# Nanobody variants against diamine acetyltransferase 1

The starting design is a 119-residue nanobody with no reliably predicted position on its target, diamine acetyltransferase 1. All structures and outcomes here come from computer prediction of the interface, not from measurement. Numbering is sequential along each chain and follows no antibody scheme.

Target: MGCFSSCISWDPLITGHSIVGFAMYYFTYDPWIGKLLYLEDFFVMSDYRGFGIGSEILKNLSQVAMKCRCSSMHFLVAEWNEPSINFYKRRGASDLSSEEGWRLFKIDKEYLLKMAAEE

Starting design: EVQLVESGGGLVQPGRSLTLSCAASGFTVGDYLMGWYRQAPGKQRELVAAISNRSTIYADSVKGRFTISRDNAKNSIYLQMNSLRPEDTALYYCARLNNKLGGGDEEYWGQGTQVTVSS

The two are predicted to dock like this:
Amino acid sequence: MGCFSSCISWDPLITGHSIVGFAMYYFTYDPWIGKLLYLEDFFVMSDYRGFGIGSEILKNLSQVAMKCRCSSMHFLVAEWNEPSINFYKRRGASDLSSEEGWRLFKIDKEYLLKMAAEE
Amino acid sequence: EVQLVESGGGLVQPGRSLTLSCAASGFTVGDYLMGWYRQAPGKQRELVAAISNRSTIYADSVKGRFTISRDNAKNSIYLQMNSLRPEDTALYYCARLNNKLGGGDEEYWGQGTQVTVSS
């Protein structure tokens, strides 16, 4: 299940194994643009930031996306987190909310149960 | 405000099991990437397992023996450790990792619970 992988990890130690960063992702489909890699979690330990680990993980994710024939990679970034927004923009990310006007909505389980029980 | 309290560590014989618990306060565990790390004397802190709302990951050295889980009602995460080995001896930490693609925030760590596997 190479196109169903949920994590890519990075270990900077030569003589031992230690995971200091990783990404969790899954594949989904958009009816207009096709197969997507959705990046759910992306983490690098604070003590290891500034060593290019984030860029290397993102490169590896890009290779996975191309191997699995994805047309794009989608993710959310908190609006107040300018360092991460800049990190992604420097690597070609565009802000779909401002450019296309999409909004992310949630319906919690309570309301799903209520709707499912309607007669 | 943010607190993580580990418990369940102890001295056990090889081949036995332990369950570690981490009670969180000041935030909702289901909204964050949560993890278990360990640090043996003279070694760097290493990831053991992580859990998001969609996926889990495990270090290769514990895969198939350890299971991370979450109980949102108790705002807690757990680490079930089976088939324990002497090399699993370490101080085990619960951590809140910044799992949003905003990625820049500091991790929060508990004080740790000692696990010693010895005959």
């Amino acid at each position: 299940m190479g196109c169903f992988s949920s994590c890519i990890s990075w270990d900077p130690l030569i003589t031992g194994h230690s995971i200091v960063g990783f990404a969790m992702y899954y594949f989904t489909y958009d009816p207009w643009i096709g197969k997507l890699l959705y990046l759910e979690d992306f983490f690098v330990m604070s003590d290891y930031r500034g060593f290019g680990i984030g860029s290397e993980i993102l490169k590896n994710l890009s290779q996975v996306a191309m191997k699995c024939r994805c047309s794009s990679m989608h993710f959310l970034v908190a609006e107040w987190n300018e360092p991460s927004i800049n990190f992604y923009k420097r690597r070609g990310a565009s802000d779909l909310s401002s450019e296309e006007g999409w909004r992310l909505f949630k319906i919690d389980k309570e309301y799903l149960l209520k709707m499912a029980a309607e007669e | 405000e943010v607190q993580l309290v580990e418990s369940g560590g102890g001295l056990v014989q090889p081949g036995r099991s332990l369950t570690l618990s981490c009670a969180a306060s000041g935030f909702t565990v289901g909204d964050y990437l949560m993890g278990w790390y360990r640090q043996a004397p003279g070694k760097q802190r290493e990831l053991v397992a992580a859990i998001s709302n969609r996926s889990t990951i495990y270090a290769d050295s514990v895969k198939g023996r350890f299971t991370i889980s979450r109980d949102n009602a108790k705002n807690s995460i757990y680490l079930q450790m089976n088939s324990l080995r002497p090399e699993d001896t370490a101080l085990y930490y619960c951590a809140r990792l910044n799992n949003k693609l905003g990625g820049g925030d500091e991790e929060y760590w508990g004080q740790g619970t000692q696990v010693t596997v010895s005959s």

1. Gly102Gln and Asp105Trp, both in CDR3, leave predicted binding about the same. The glutamine lies against target Val77 and Ala78, and the tryptophan against Asn81 and Pro83. These contacts bring no clear advantage, so the start remains the running best.

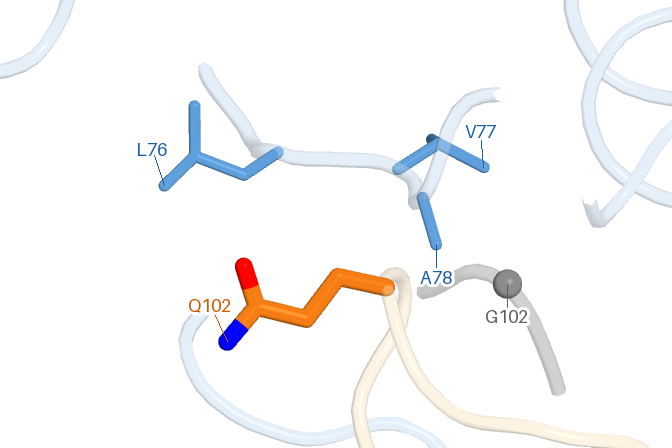
Gly102Gln near target Leu76, Val77 and Ala78, with the old binder laid onto the new pose, the old side chain gray, the new one orange and target residues blue. These views use one predicted model apiece and draw its polar contacts as dashes; only those that persist from model to model count as bonds in the text.

2. With Leu33Asn in CDR1, the design is predicted to bind worse. Neither version can be placed reliably, so contacts offer no explanation, though the position may prefer a hydrophobic side chain to an amide. Leucine stays.

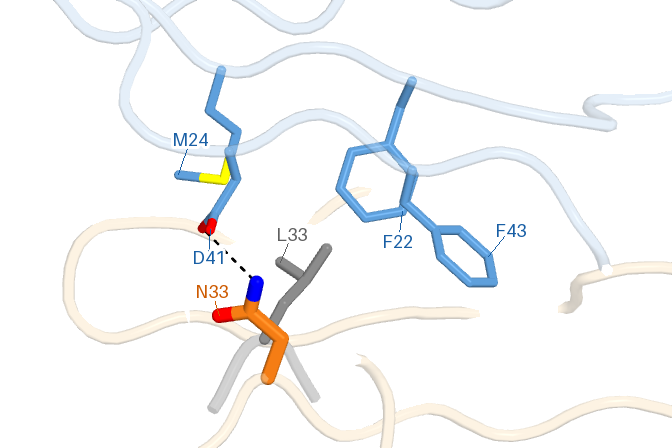
Leu33Asn with target Phe22, Met24, Asp41 and Phe43.

3. Asn99Ser and Lys100Leu in CDR3 make predicted binding stronger. The nanobody now takes a definite position, with Ser99 hydrogen-bonded to target Asp41 and the Phe42 backbone. Leu100 rests against target Phe42 and Val44, while its backbone bonds to Ser84, Tyr88 and the Phe42 backbone. Leucine plausibly suits this hydrophobic patch, but this comparison alone cannot separate the replacements. Both carry forward.

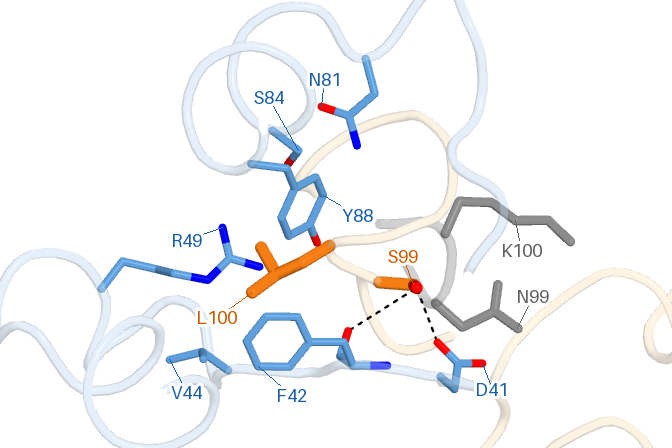
Asn99Ser and Lys100Leu near target Asp41, Phe42 and Val44, with the old binder laid onto the new pose.

4. Leu100Tyr makes no real difference to predicted binding. The ring keeps leucine's contacts and also reaches target Phe43, Arg49 and Phe87. There is evidently room here, with little reward for filling it, and Leu100 is retained.

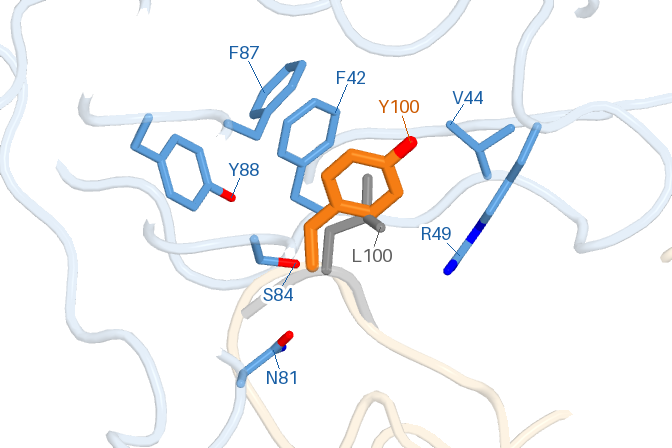
Leu100Tyr among target Phe42, Val44, Arg49 and Phe87.

5. Leu33His in CDR1 and Asn53His in CDR2 give much weaker predicted binding. Leu33 sits against target Phe22, Asp41 and Phe43, whereas Asn53 only grazes Glu40; with the histidines, the pose becomes uncertain. Losing leucine beside two aromatic rings is the likelier cause, in keeping with design 2. Neither replacement is kept.

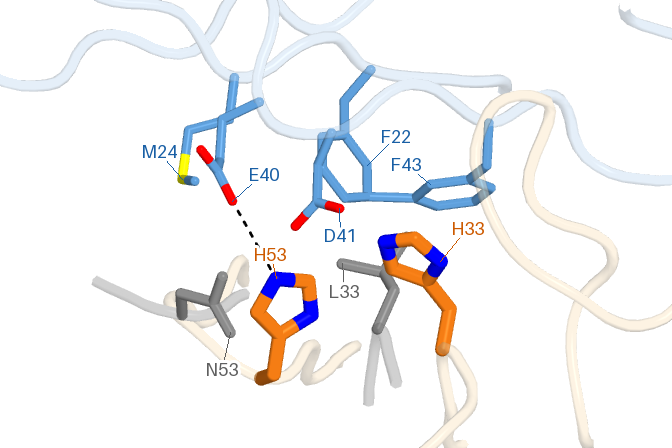
Leu33His and Asn53His with target Phe22, Glu40, Asp41 and Phe43.

6. The CDR3 pair Leu97Ile and Leu101Phe is predicted to bind far worse. In the running best, Leu97 meets target Phe43, and Leu101 nestles among Leu39, Asp41, Phe42, Phe75 and Tyr88. The variant has no dependable pose and is dropped. Phenylalanine may overfill that pocket, although isoleucine's different branching could also matter.

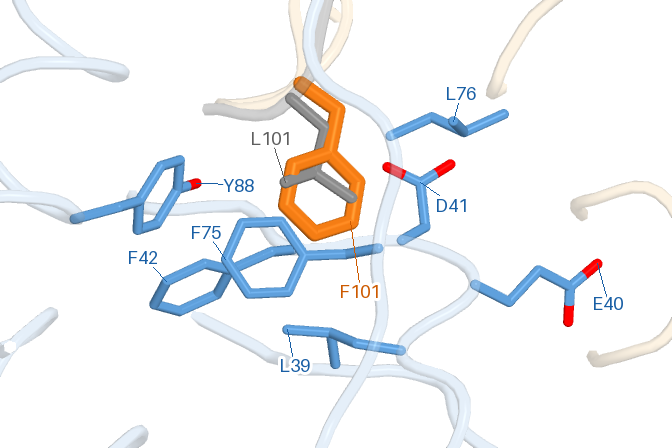
Leu101Phe among target Leu39, Phe42, Phe75 and Tyr88.

7. With Asn53Tyr in CDR2 and Ser99Met in CDR3, predicted binding is weaker. The nanobody again lacks a settled position. Methionine cannot reproduce serine's hydrogen bonds to target Asp41 and Phe42, a plausible cost, though the tyrosine may contribute. Both are set aside.

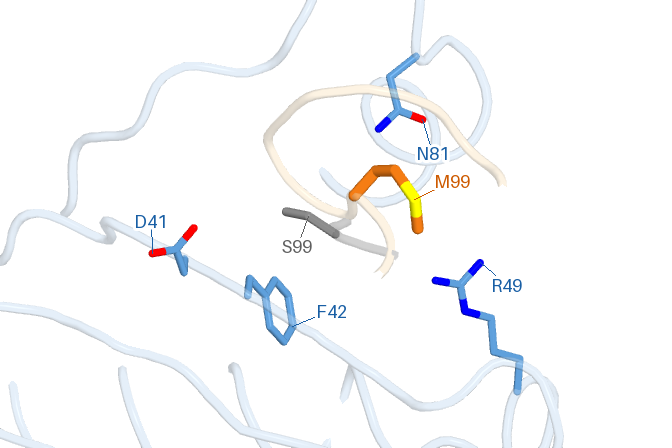
Ser99Met near target Asp41, Phe42, Arg49 and Asn81.

8. Asn53Asp with Gly102Phe is predicted to bind worse and is not kept. The aspartate brings a negative charge near target Glu40, which may repel it. Binder position 102 trades a backbone hydrogen bond to target Asn81 for one to Trp80, and its new ring meets Asp41. Ser99 also loses its bond to target Phe42, suggesting a disturbed CDR3.

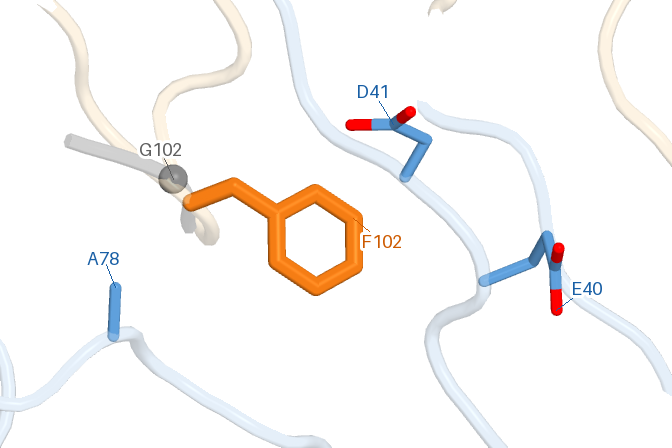
Gly102Phe near target Glu40, Asp41 and Ala78.

9. After Ser55Trp in CDR2 and Ser99Gln in CDR3, predicted binding is essentially unchanged. Ser55 touches target Met24 and bonds to Glu40; tryptophan spreads across Ile8, Phe22 and Met24 and bonds to Asp41 instead. Gln99 holds target Asp41 but misses the Phe42 backbone. Gains and losses may cancel, and the running best stands.

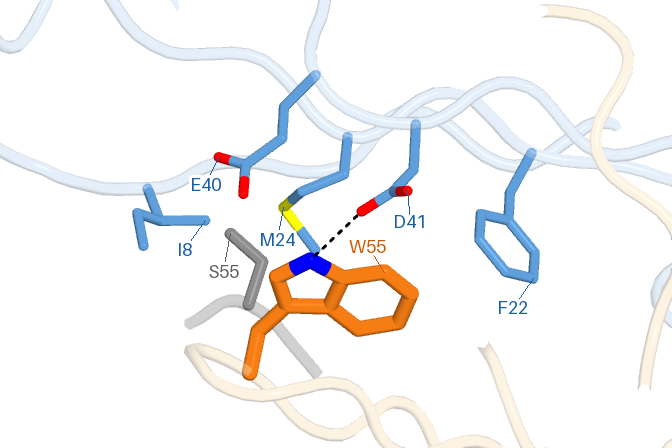
Ser55Trp with target Ile8, Phe22, Met24, Glu40 and Asp41.

10. Ser52Trp in CDR2, paired with Leu100Glu, is predicted to bind about as well as the running best, which stays. Position 52 exchanges a hydrogen bond to target Glu40 for contact with Trp10 and Met24. Glu100 preserves the backbone pairing with target Phe42 and forms a salt bridge to Arg49. That nearby positive charge might make the original lysine a poor fit.

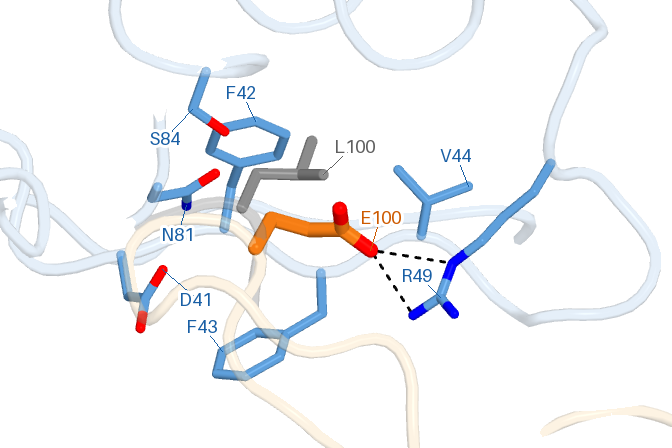
Leu100Glu beside target Phe42, Val44 and Arg49.

11. Ser99Asn, a return to the starting residue, strengthens predicted binding and is kept. Asparagine retains both hydrogen bonds and fits more closely against target Asp41, which may explain the gain, along with a new salt bridge from binder Arg54 to target Glu40. The running best now differs from the start only by Lys100Leu, so that replacement earns the credit for design 3.

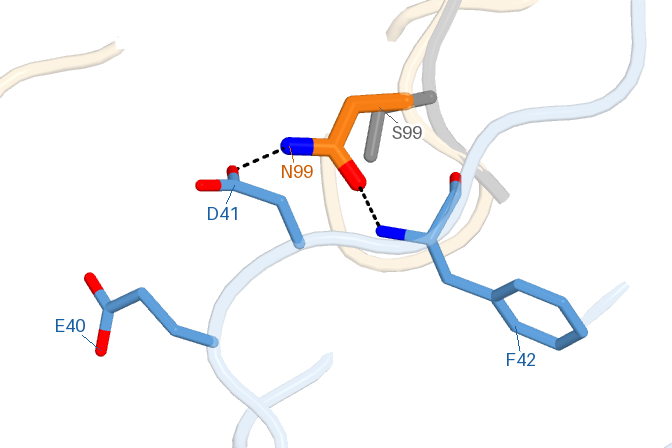
Ser99Asn beside target Glu40, Asp41 and Phe42.

12. Combining Ser55Ile and Leu101His weakens predicted binding. Ile55 adds contact with target Phe22, but binder Leu47 and Ala50 lose theirs. His101 stays in leucine's pocket, hydrogen-bonding to target Tyr88 and the backbones of Glu40 and Leu76. Those bonds may not repay the burial of a polar ring among hydrophobic residues. The pair is discarded.

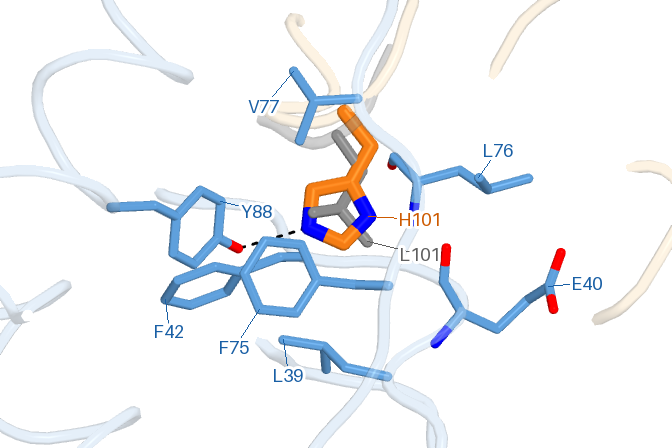
Leu101His among target Leu39, Glu40, Phe42, Leu76 and Tyr88.

13. With Thr56Val and Ala59Val in CDR2, the design is predicted to bind much worse, and neither carries forward. Position 56 loses a glancing contact with target Trp10, position 59 still just brushes Ile19, and binder Ser52 leaves target Met24. These small changes do not explain so large a loss.

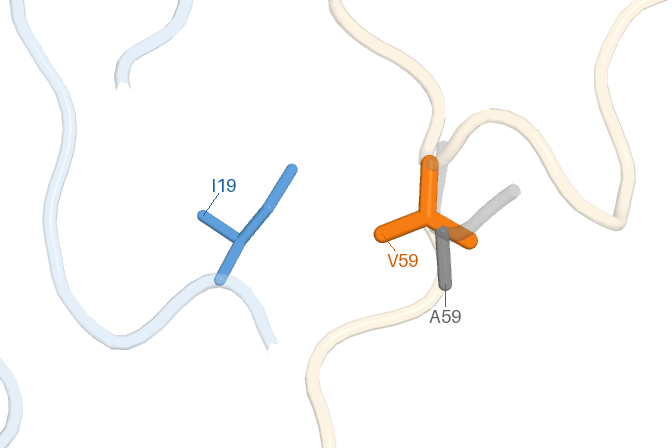
Ala59Val near target Ile19.

14. Asn98Gly and Leu100Phe in CDR3 make predicted binding far weaker. Asn98 lies against target Phe43, which glycine hardly reaches, while Phe100 sits much as the tolerated tyrosine does in design 4. Suspicion therefore falls on glycine, which removes a side chain and may loosen the loop. The running best is unchanged.

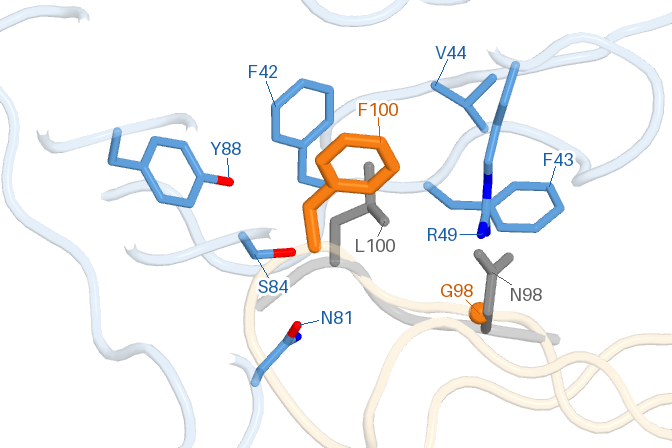
Asn98Gly and Leu100Phe with target Phe42, Phe43, Val44 and Arg49.

15. The design carrying Arg54His in CDR2 and Asp105Leu in CDR3 is predicted to bind better. His54 replaces the salt bridge to target Glu40 with a hydrogen bond. Where Asp105 only skims target Arg49, Leu105 bonds to it through its backbone and leans on Pro83, a suitable nonpolar partner. Binder Asn98 also gains a bond to the target's Val44 backbone. Either replacement could be responsible, and both are kept.

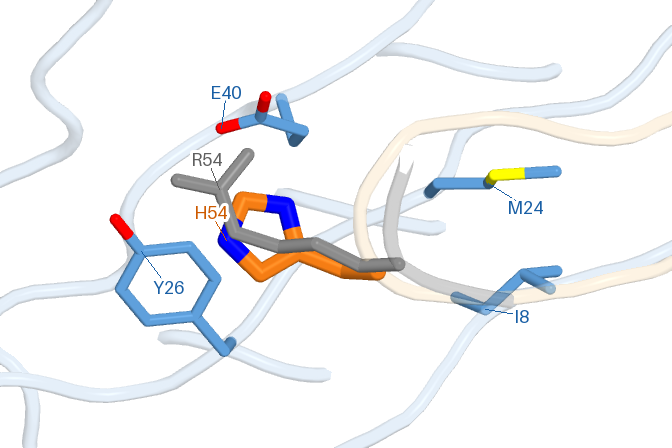
Arg54His near target Ile8, Met24, Tyr26 and Glu40.

16. With Ala50Leu in CDR2 and Asn98Met in CDR3, predicted binding is much weaker. Leu50 extends from target Phe22 to Phe43, while binder Leu47 loses both rings, perhaps through crowding. Met98 gives up target Phe43 and the Val44 hydrogen bond to lie against Arg49. Either change could account for the loss, and both are dropped.

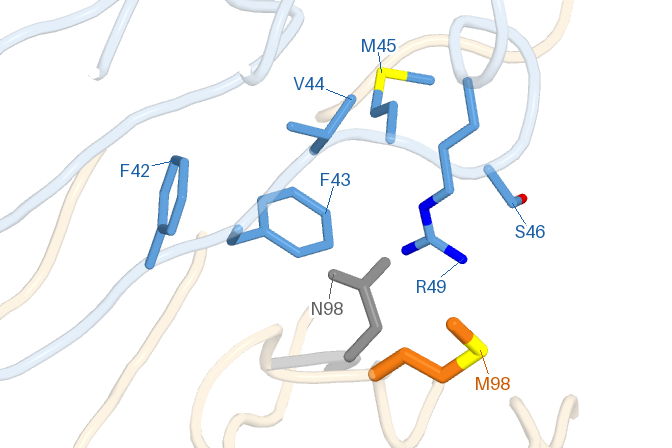
Asn98Met near target Phe43, Val44 and Arg49.

The best overall is design 15, which carries Arg54His, Lys100Leu and Asp105Leu and is predicted to bind far better than the start.

Final design: EVQLVESGGGLVQPGRSLTLSCAASGFTVGDYLMGWYRQAPGKQRELVAAISNHSTIYADSVKGRFTISRDNAKNSIYLQMNSLRPEDTALYYCARLNNLLGGGLEEYWGQGTQVTVSS

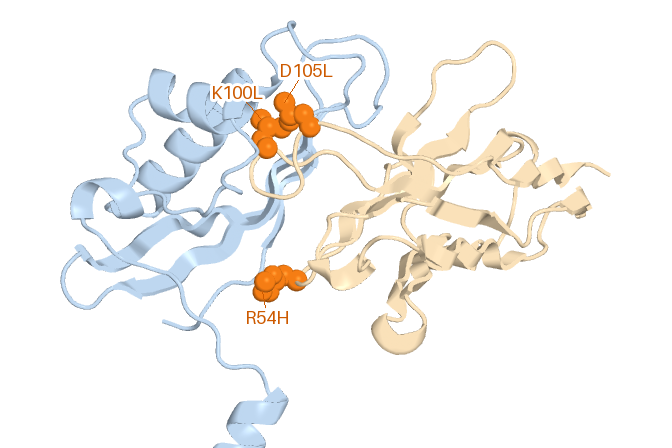
The final complex, with the target pale blue, the binder pale orange and the side chains that differ from the start as orange spheres.

The predictions favor a binder whose CDR3 follows the target strand from Leu39 to Val44. They prefer asparagines at binder positions 98 and 99, hydrogen-bonded to that strand, and leucine at 101, in the pocket lined by target Leu39, Phe42, Phe75 and Tyr88. Binder position 100 bonds through its backbone and accepts leucine, tyrosine and apparently glutamate, while lysine fares worse.

Around this core, the favored design covers target Phe22 with nonpolar Leu33, Leu47, Ala50 and Ile57, and target Phe43 with Leu47 and Leu97. It offers polar His54 to target Glu40 and nonpolar Leu105 to target Pro83. Framework residues Tyr37, Gln44 and Arg45 engage target Met45, Tyr48 and Asp47, respectively.

The predictions argue against polar residues at binder position 33. Less certainly, because the replacements come in pairs, they disfavor rings at 101, glycine or methionine at 98, methionine at 99, extra bulk at 50 or 102, and valines at 56 and 59. A larger side chain that simply touches more of the target is not enough to strengthen predicted binding.